Scientist: The target is acylphosphatase: MDRAVRIIIHGRVQGVGFRYHARLKGRELKLRGYVRNLPDGSVEVVVRGPQIRIDAFLVFCRRGSPVARVERVEVRELRPGEADGLQGFEIRH

The starting binder is a nanobody: QVQLVETGGGLVQPGGSLRLSCTASGFTGRILAMTWYRQAPGKQRELVAVILVEGNKTNYTDSVRGRFTISRDNTKNMVYLQMNSLKPEDTAVYYCNVDTGFSWGQGTQVTVSS

Predicted structure:
Amino acid sequence: MDRAVRIIIHGRVQGVGFRYHARLKGRELKLRGYVRNLPDGSVEVVVRGPQIRIDAFLVFCRRGSPVARVERVEVRELRPGEADGLQGFEIRH
Amino acid sequence: QVQLVETGGGLVQPGGSLRLSCTASGFTGRILAMTWYRQAPGKQRELVAVILVEGNKTNYTDSVRGRFTISRDNTKNMVYLQMNSLKPEDTAVYYCNVDTGFSWGQGTQVTVSS
């Protein structure tokens, strides 16, 4: 059963390869979604798929890319319509 | 450099059991999660089980839920996969991983066949 979540990652997470590695992880896990930088310096991920794959993706989010420094990860469950139309896992601007 | 060594695979009849072990070394900092994946011939590697160190929370892919149990030994940086009621579709090379690793070990072959 698919779940959808919005994840906000805070810390030194922009300009450190976070989005690149997030896309690699999301595609490895066959999740649908996107990752983008937010104006406040955080990173947003919206992701849809089976809970076990989202759990594995959240492990990546808490670790970050090799040079990132993740300080806090916020997770909100999305309503069913909020993640419709996602195909693949892409970086958005 | 993170090193992952999987052991415990083998040939077993349907309905049988195996216990896989994984030793992780060469990492820096705390391990936050440990995982098992598997890859059957001609198929893509798939996630099987995850254990989050915080709270010892576990989760499994639906095809193995109730049959497989992931556990860990924090003092030895080891993770285990107890596999019961094995089926032919569980035949695969099994790989462990940790949240600090970006590479794979050699894996351990599990073959379920009569």
């Amino acid at each position: 059963m698919d779940r959808a979540v919005r994840i906000i990652i805070h810390g030194r997470v922009q300009g450190v390869g976070f989005r690149y590695h997030a896309r690699l992880k999301g595609r490895e896990l066959k999740l649908r979604g996107y990752v983008r930088n937010l104006p406040d310096g955080s990173v947003e991920v919206v992701v849809r798929g089976p809970q076990i794959r989202i759990d594995a993706f959240l492990v990546f989010c808490r670790r970050g890319s090799p040079v990132a420094r993740v300080e806090r990860v916020e997770v909100r469950e999305l309503r069913p319509g909020e993640a419709d139309g996602l195909q693949g896992f892409e970086i958005r601007h | 450099q993170v090193q992952l060594v999987e052991t415990g695979g083998g040939l077993v009849q349907p309905g049988g059991s195996l216990r896989l072990s994984c030793t992780a070394s060469g990492f820096t900092g705390r391990i936050l999660a440990m995982t098992w994946y598997r890859q059957a011939p001609g198929k893509q590697r798939e996630l099987v089980a995850v254990i989050l160190v915080e709270g010892n929370k576990t989760n499994y892919t639906d095809s193995v839920r109730g049959r497989f149990t992931i556990s860990r030994d924090n003092t030895k940086n080891m993770v285990y996969l107890q596999m019961n009621s094995l089926k032919p579709e569980d035949t695969a090379v099994y790989y462990c991983n940790v949240d600090t690793g970006f590479s794979w070990g050699q894996g351990t072959q599990v073959t379920v066949s009569s």

With each chain numbered sequentially, where do they meet?

Colleague: Every structure and outcome here reflects a model's prediction of the interface, not a lab result. The site is mostly helical, spanning target His21 to Lys30 and Gln51 to Pro66. The binder's CDR1 lies against target Val59, Arg62 and Arg63, CDR2 meets Ile52 and Asp55, and CDR3 reaches His21, Arg63 and Pro66. Its framework touches target Lys30 and Ile52.

Scientist: Does the R30W variant bind better or worse than the starting design?

Colleague: Worse; predicted binding drops. Binder Arg30, in CDR1, has a backbone hydrogen bond with target Arg63. With tryptophan, the nanobody has no reliable placement. A backbone bond could survive a new side chain, so that contact alone doesn't explain the loss.

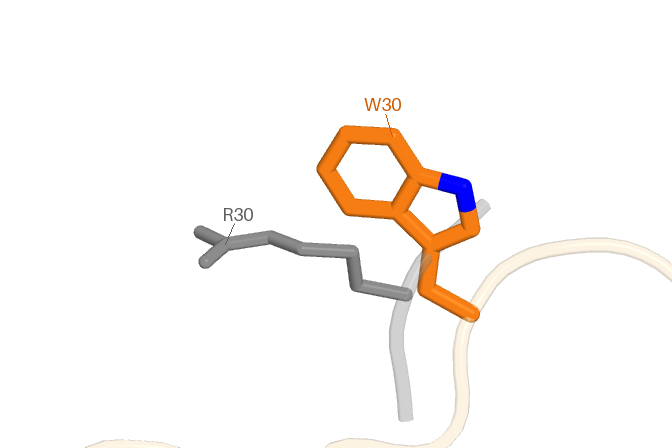
R30W, with no target residue near enough to draw; close-ups show the old side chain in gray, the new in orange and target residues in blue. Throughout, dashed lines are the polar contacts of just the one model drawn; the description keeps to bonds found in a majority of the models.

Scientist: Would D99R tighten or loosen the grip on the target?

Colleague: Loosen it, the prediction says. Binder Asp99, in CDR3, forms a salt bridge with target Arg63. Arginine would set two positive charges together, which may be why the variant finds no convincing pose.

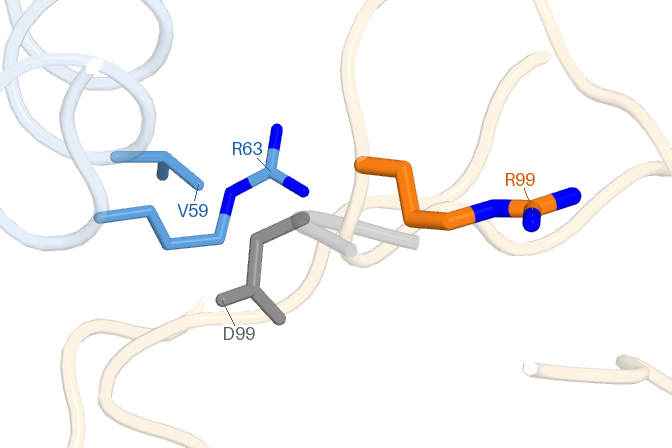
D99R beside target Val59 and Arg63.

Scientist: Before I put V50G on the order sheet, does it hurt binding?

Colleague: Yes, predicted binding suffers. Binder Val50, in CDR2, only grazes target Ile52 and Asp55, yet glycine leaves the docking uncertain. Valine favors beta strands, so it may support the binding surface in a way flexible glycine cannot.

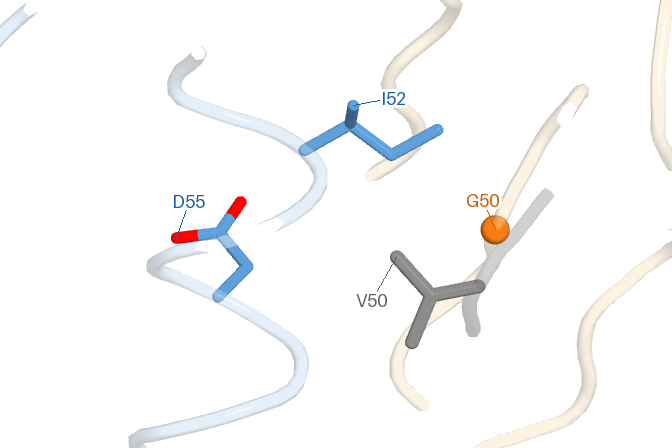
V50G with target Ile52 and Asp55.

Scientist: Is A33Y better or worse than the incumbent?

Colleague: Worse, as modelled. Binder Ala33, in CDR1, rests its methyl group on target Val59. With tyrosine no clear pose emerges, probably because the ring needs more room than this spot offers.

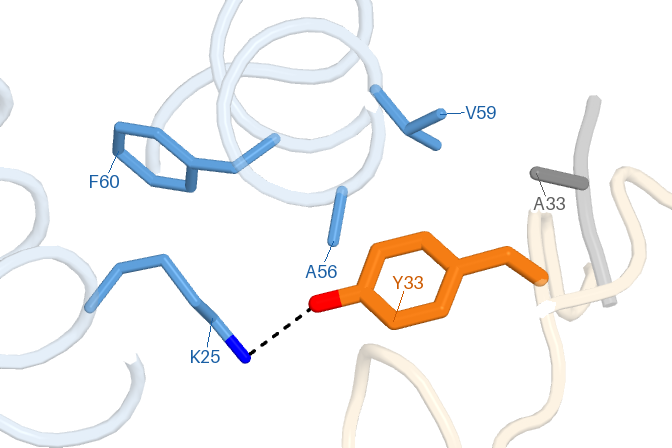
A33Y among target Lys25, Ala56, Val59 and Phe60.

Scientist: Would A33T tighten or loosen the grip?

Colleague: It is expected to loosen it. Threonine is much smaller than tyrosine, but it too gives no dependable pose in place of alanine's contact with target Val59. Even a small branched side chain seems to crowd this position. The starting design remains the incumbent.

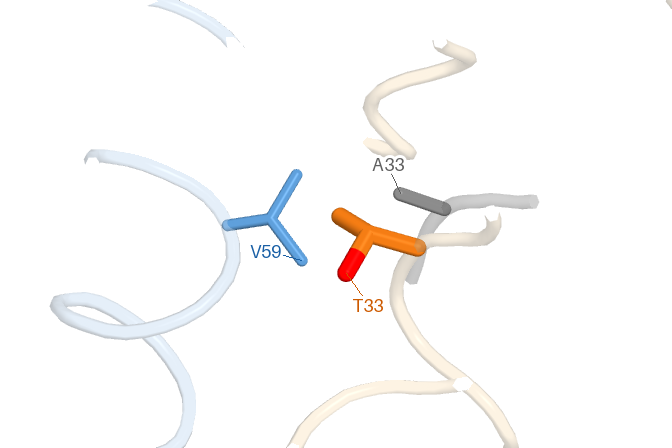
A33T next to target Val59.

Scientist: Does D99F hurt binding?

Colleague: No, it is actually predicted to help, and this variant becomes the incumbent. Binder Phe99 lies against target Arg63, replacing the salt bridge. Elsewhere, binder Val50 settles onto target Asp55 and Ala56, and binder Leu52 gains contact with Asp55. Binder Leu32 loses its contact with target Arg63, and binder Gln44 its hydrogen bond to target Lys30. An aromatic ring can pack along arginine without the repulsion of a second positive charge, though the benefit may also come from closer CDR2 packing.

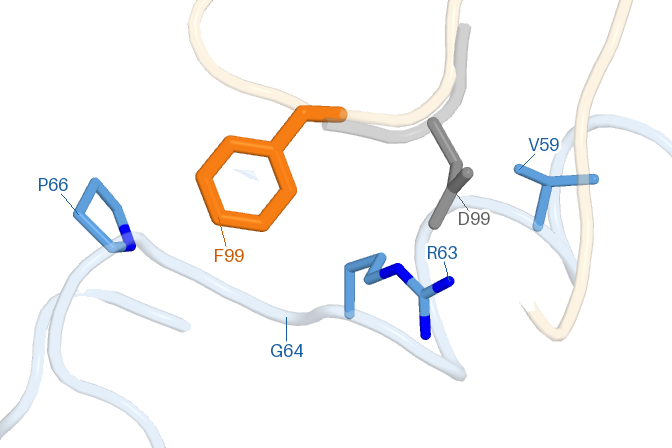
D99F with target Val59, Arg63, Gly64 and Pro66.

Scientist: I'm deciding whether to order L52E on that background. Better or worse?

Colleague: Far worse; predicted binding drops sharply. Binder Leu52, in CDR2, covers target Asp55, Leu58 and Val59, and the glutamate variant has no trustworthy pose. A carboxylate is probably unwelcome beside two hydrophobic side chains and another acid.

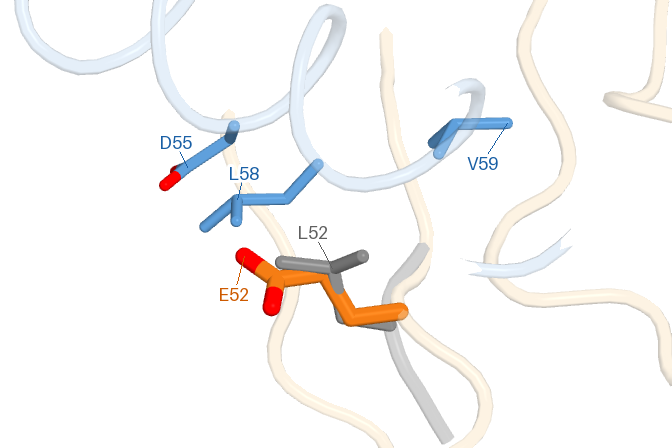
L52E laid onto the earlier design's pose, with target Asp55, Leu58 and Val59.

Scientist: What would F27I do to the grip?

Colleague: Loosen it greatly, in the model. In the incumbent, binder Phe27 of CDR1 leans on target Arg63, whereas isoleucine keeps no lasting contact with the target. The shorter, branched side chain likely lacks the reach and flat face that suit arginine.

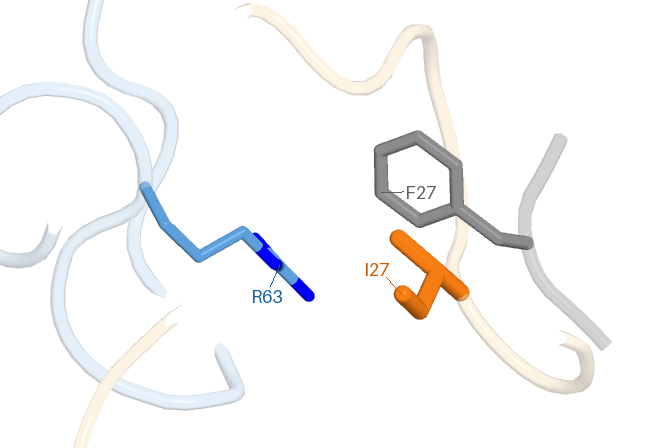
F27I near target Arg63.

Scientist: Before I order L52F, does it hurt binding?

Colleague: Yes, predicted binding suffers badly. Leucine's fit against target Asp55, Leu58 and Val59 gives way to an uncertain placement. Phenylalanine is hydrophobic too, so taken with the glutamate result, this suggests that the patch needs leucine's size and shape as well as its nonpolar character.

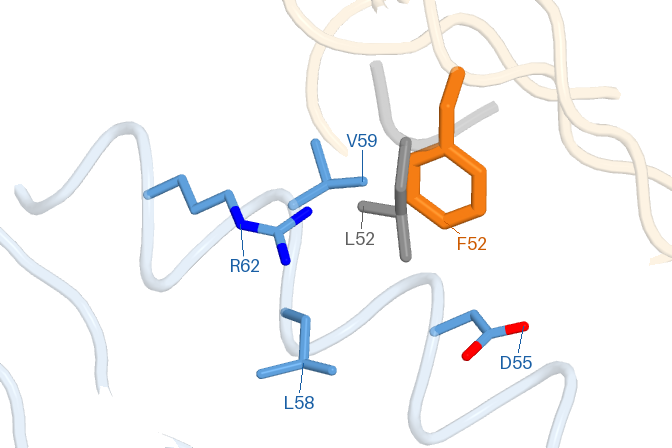
L52F with target Asp55, Leu58, Val59 and Arg62.

Scientist: Does A33G bind better or worse than the incumbent?

Colleague: Better; computed binding improves, making A33G/D99F the incumbent. Where alanine presses on target Val59, glycine only brushes it, and binder Val50 gains packing against target Ile52. Since tyrosine and threonine both do worse than alanine, removing the methyl plausibly lets the target helix sit more comfortably. Added backbone freedom could also contribute.

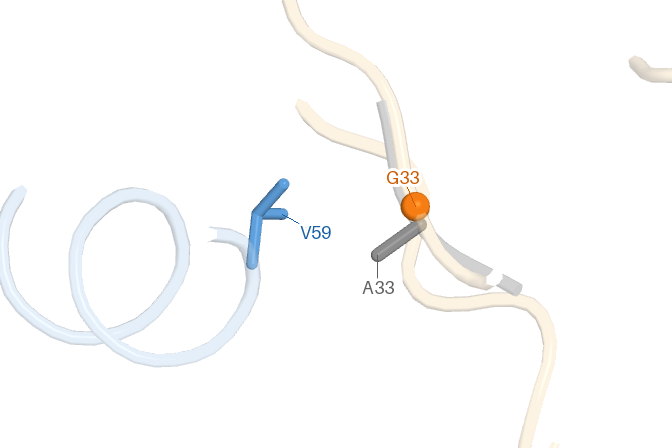
A33G beside target Val59.

Scientist: Would R30N tighten or loosen the grip?

Colleague: Neither, likely; the prediction is about the same. In this incumbent, binder Arg30 has no persistent contact with the target, and asparagine makes none either. The edit isn't carried forward.

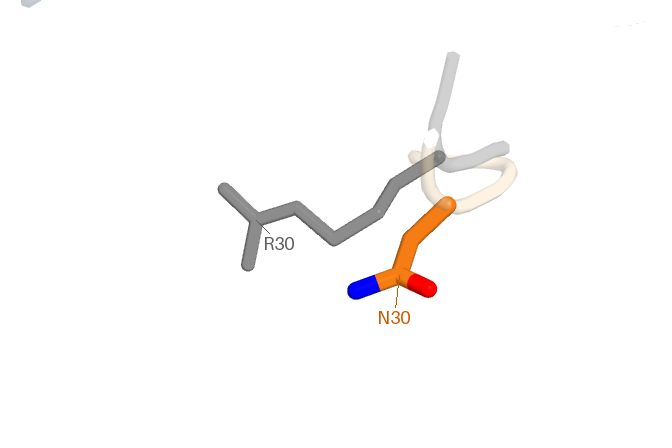
R30N, with no target residue close enough to draw.

Scientist: Does G55R cost any binding?

Colleague: No, it helps in the prediction, and A33G/G55R/D99F is now the incumbent. Binder Gly55, in CDR2, has no stable contact, while arginine reaches target Val75 on a strand. Neighboring binder Glu54 gains contact with target Arg62, and binder Val50 loses its packing on target Ile52. Valine cannot pair with a charge, so arginine's long hydrocarbon stem, or a shift in the loop, may be what counts.

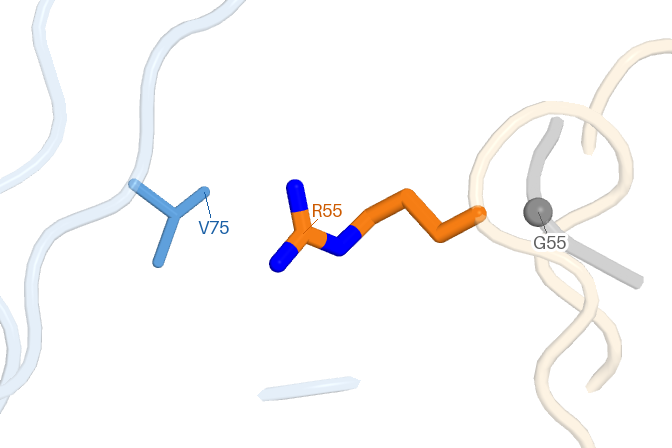
G55R with target Val75.

Scientist: Is the V53I variant better or worse?

Colleague: Neither, it's predicted to be about the same, so the incumbent stays. Binder position 53 is in CDR2, but neither valine nor isoleucine engages the target consistently. The extra carbon apparently has nothing there to rest against.

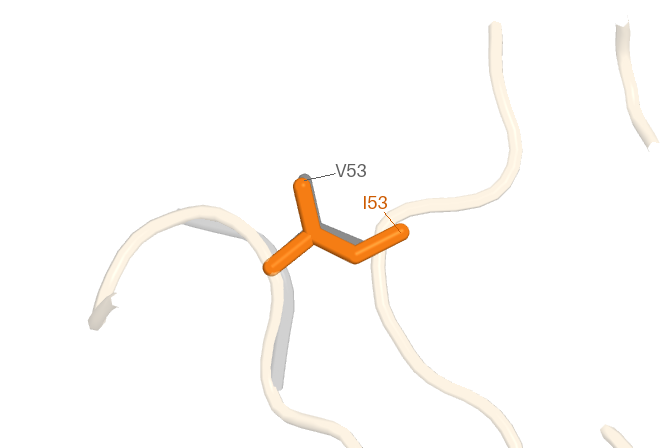
V53I, with no target residue within drawing range.

Scientist: With G55R in place, would R30N change the grip?

Colleague: Probably not; modelled binding is about level, and Arg30 stays. Again neither side chain holds on to the target. That doesn't show that any residue would do, since tryptophan here does worse in the starting design.

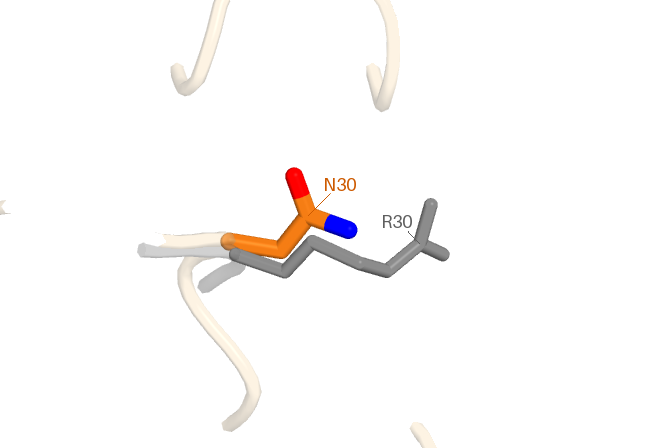
R30N, with no target residue near enough to show.

Scientist: Before I put N59D on the order sheet, does it hurt binding?

Colleague: Yes, predicted binding suffers heavily. Binder Asn59, in CDR2, touches target Ile52 and hydrogen bonds to target Asp55. Aspartate keeps the Ile52 contact but loses that bond, forming a salt bridge with target Arg53 in a different pose. Asparagine's amide can donate a hydrogen bond to Asp55, whereas a carboxylate would repel it, and the new bridge seems not to compensate.

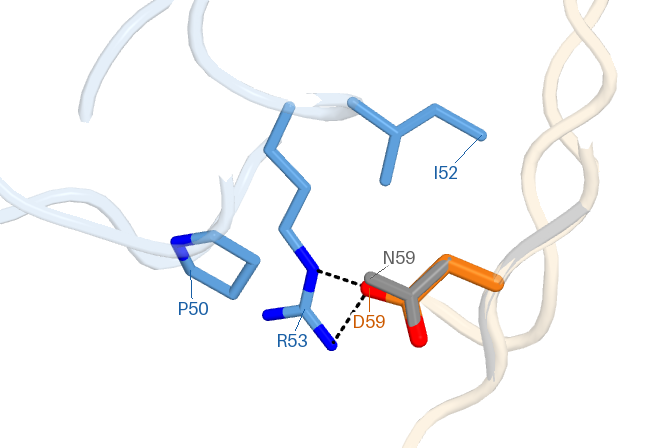
N59D, with the old binder laid onto the new pose beside target Pro50, Ile52 and Arg53.

Scientist: Does V50R bind better or worse than the incumbent?

Colleague: Far worse, by prediction. Binder Val50 sits against target Asp55 and Ala56, and with arginine the complex has no settled arrangement. Pairing with Asp55 might look attractive, but the space is probably too tight. Together with the glycine result, this points to a compact side chain.

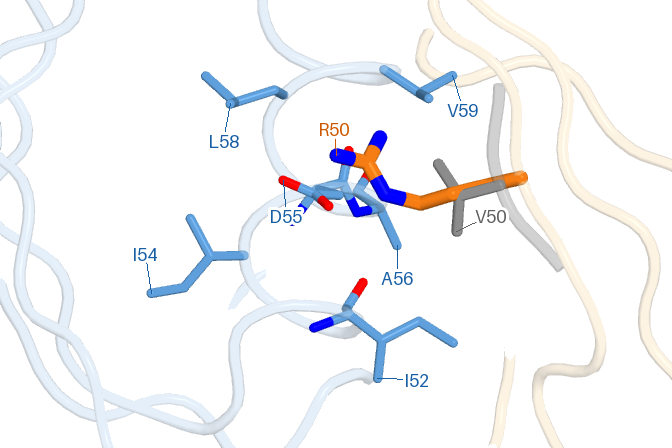
V50R laid onto the earlier design's pose, near target Ile52, Asp55, Ala56 and Val59.

Scientist: Which design comes out best overall?

Colleague: A33G/G55R/D99F, which has a confidently modelled interface and is predicted to bind far better than the start. Its sequence is: QVQLVETGGGLVQPGGSLRLSCTASGFTGRILGMTWYRQAPGKQRELVAVILVERNKTNYTDSVRGRFTISRDNTKNMVYLQMNSLKPEDTAVYYCNVFTGFSWGQGTQVTVSS

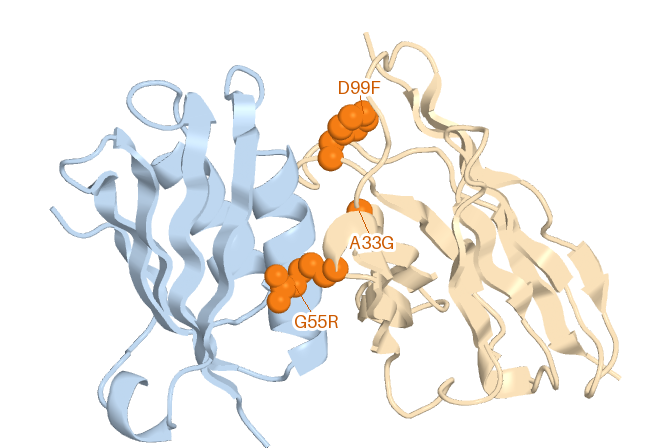
The whole final complex, with the target pale blue, the binder pale orange and side chains that differ from the start as orange spheres.

Scientist: So what does this target want from a binder?

Colleague: The predictions favor a close fit along the target helix from Ile52 to Arg63, carried largely by CDR2. On the binder, that means compact Val50, aliphatic Leu52, a hydrogen bond donor at Asn59 and the long reach of Arg55 toward target Val75. In CDR1 they favor glycine at 33, opposite target Val59. They also favor aromatic rings at binder 27 and 99, which meet target Arg63 in the D99F variant, although neither is among the final design's main contacts.

Other contacts in the final model are untested by edits. Binder Glu54 and Lys57 form salt bridges with target Arg62 and Asp55, respectively. Binder Leu32, Thr35, Leu47 and Thr100 pack along the same helix, and binder Phe102 covers target His21 and Leu24.

The predictions argue against added bulk at binder 33, glycine or arginine at 50, glutamate or phenylalanine at 52, and isoleucine at 27. Asparagine at 30 and isoleucine at 53 offer nothing, and tryptophan at 30 is disfavored. They also warn against like charges across the interface, so keep acids at binder 52 and 59 away from target Asp55, and arginine at binder 99 away from target Arg63.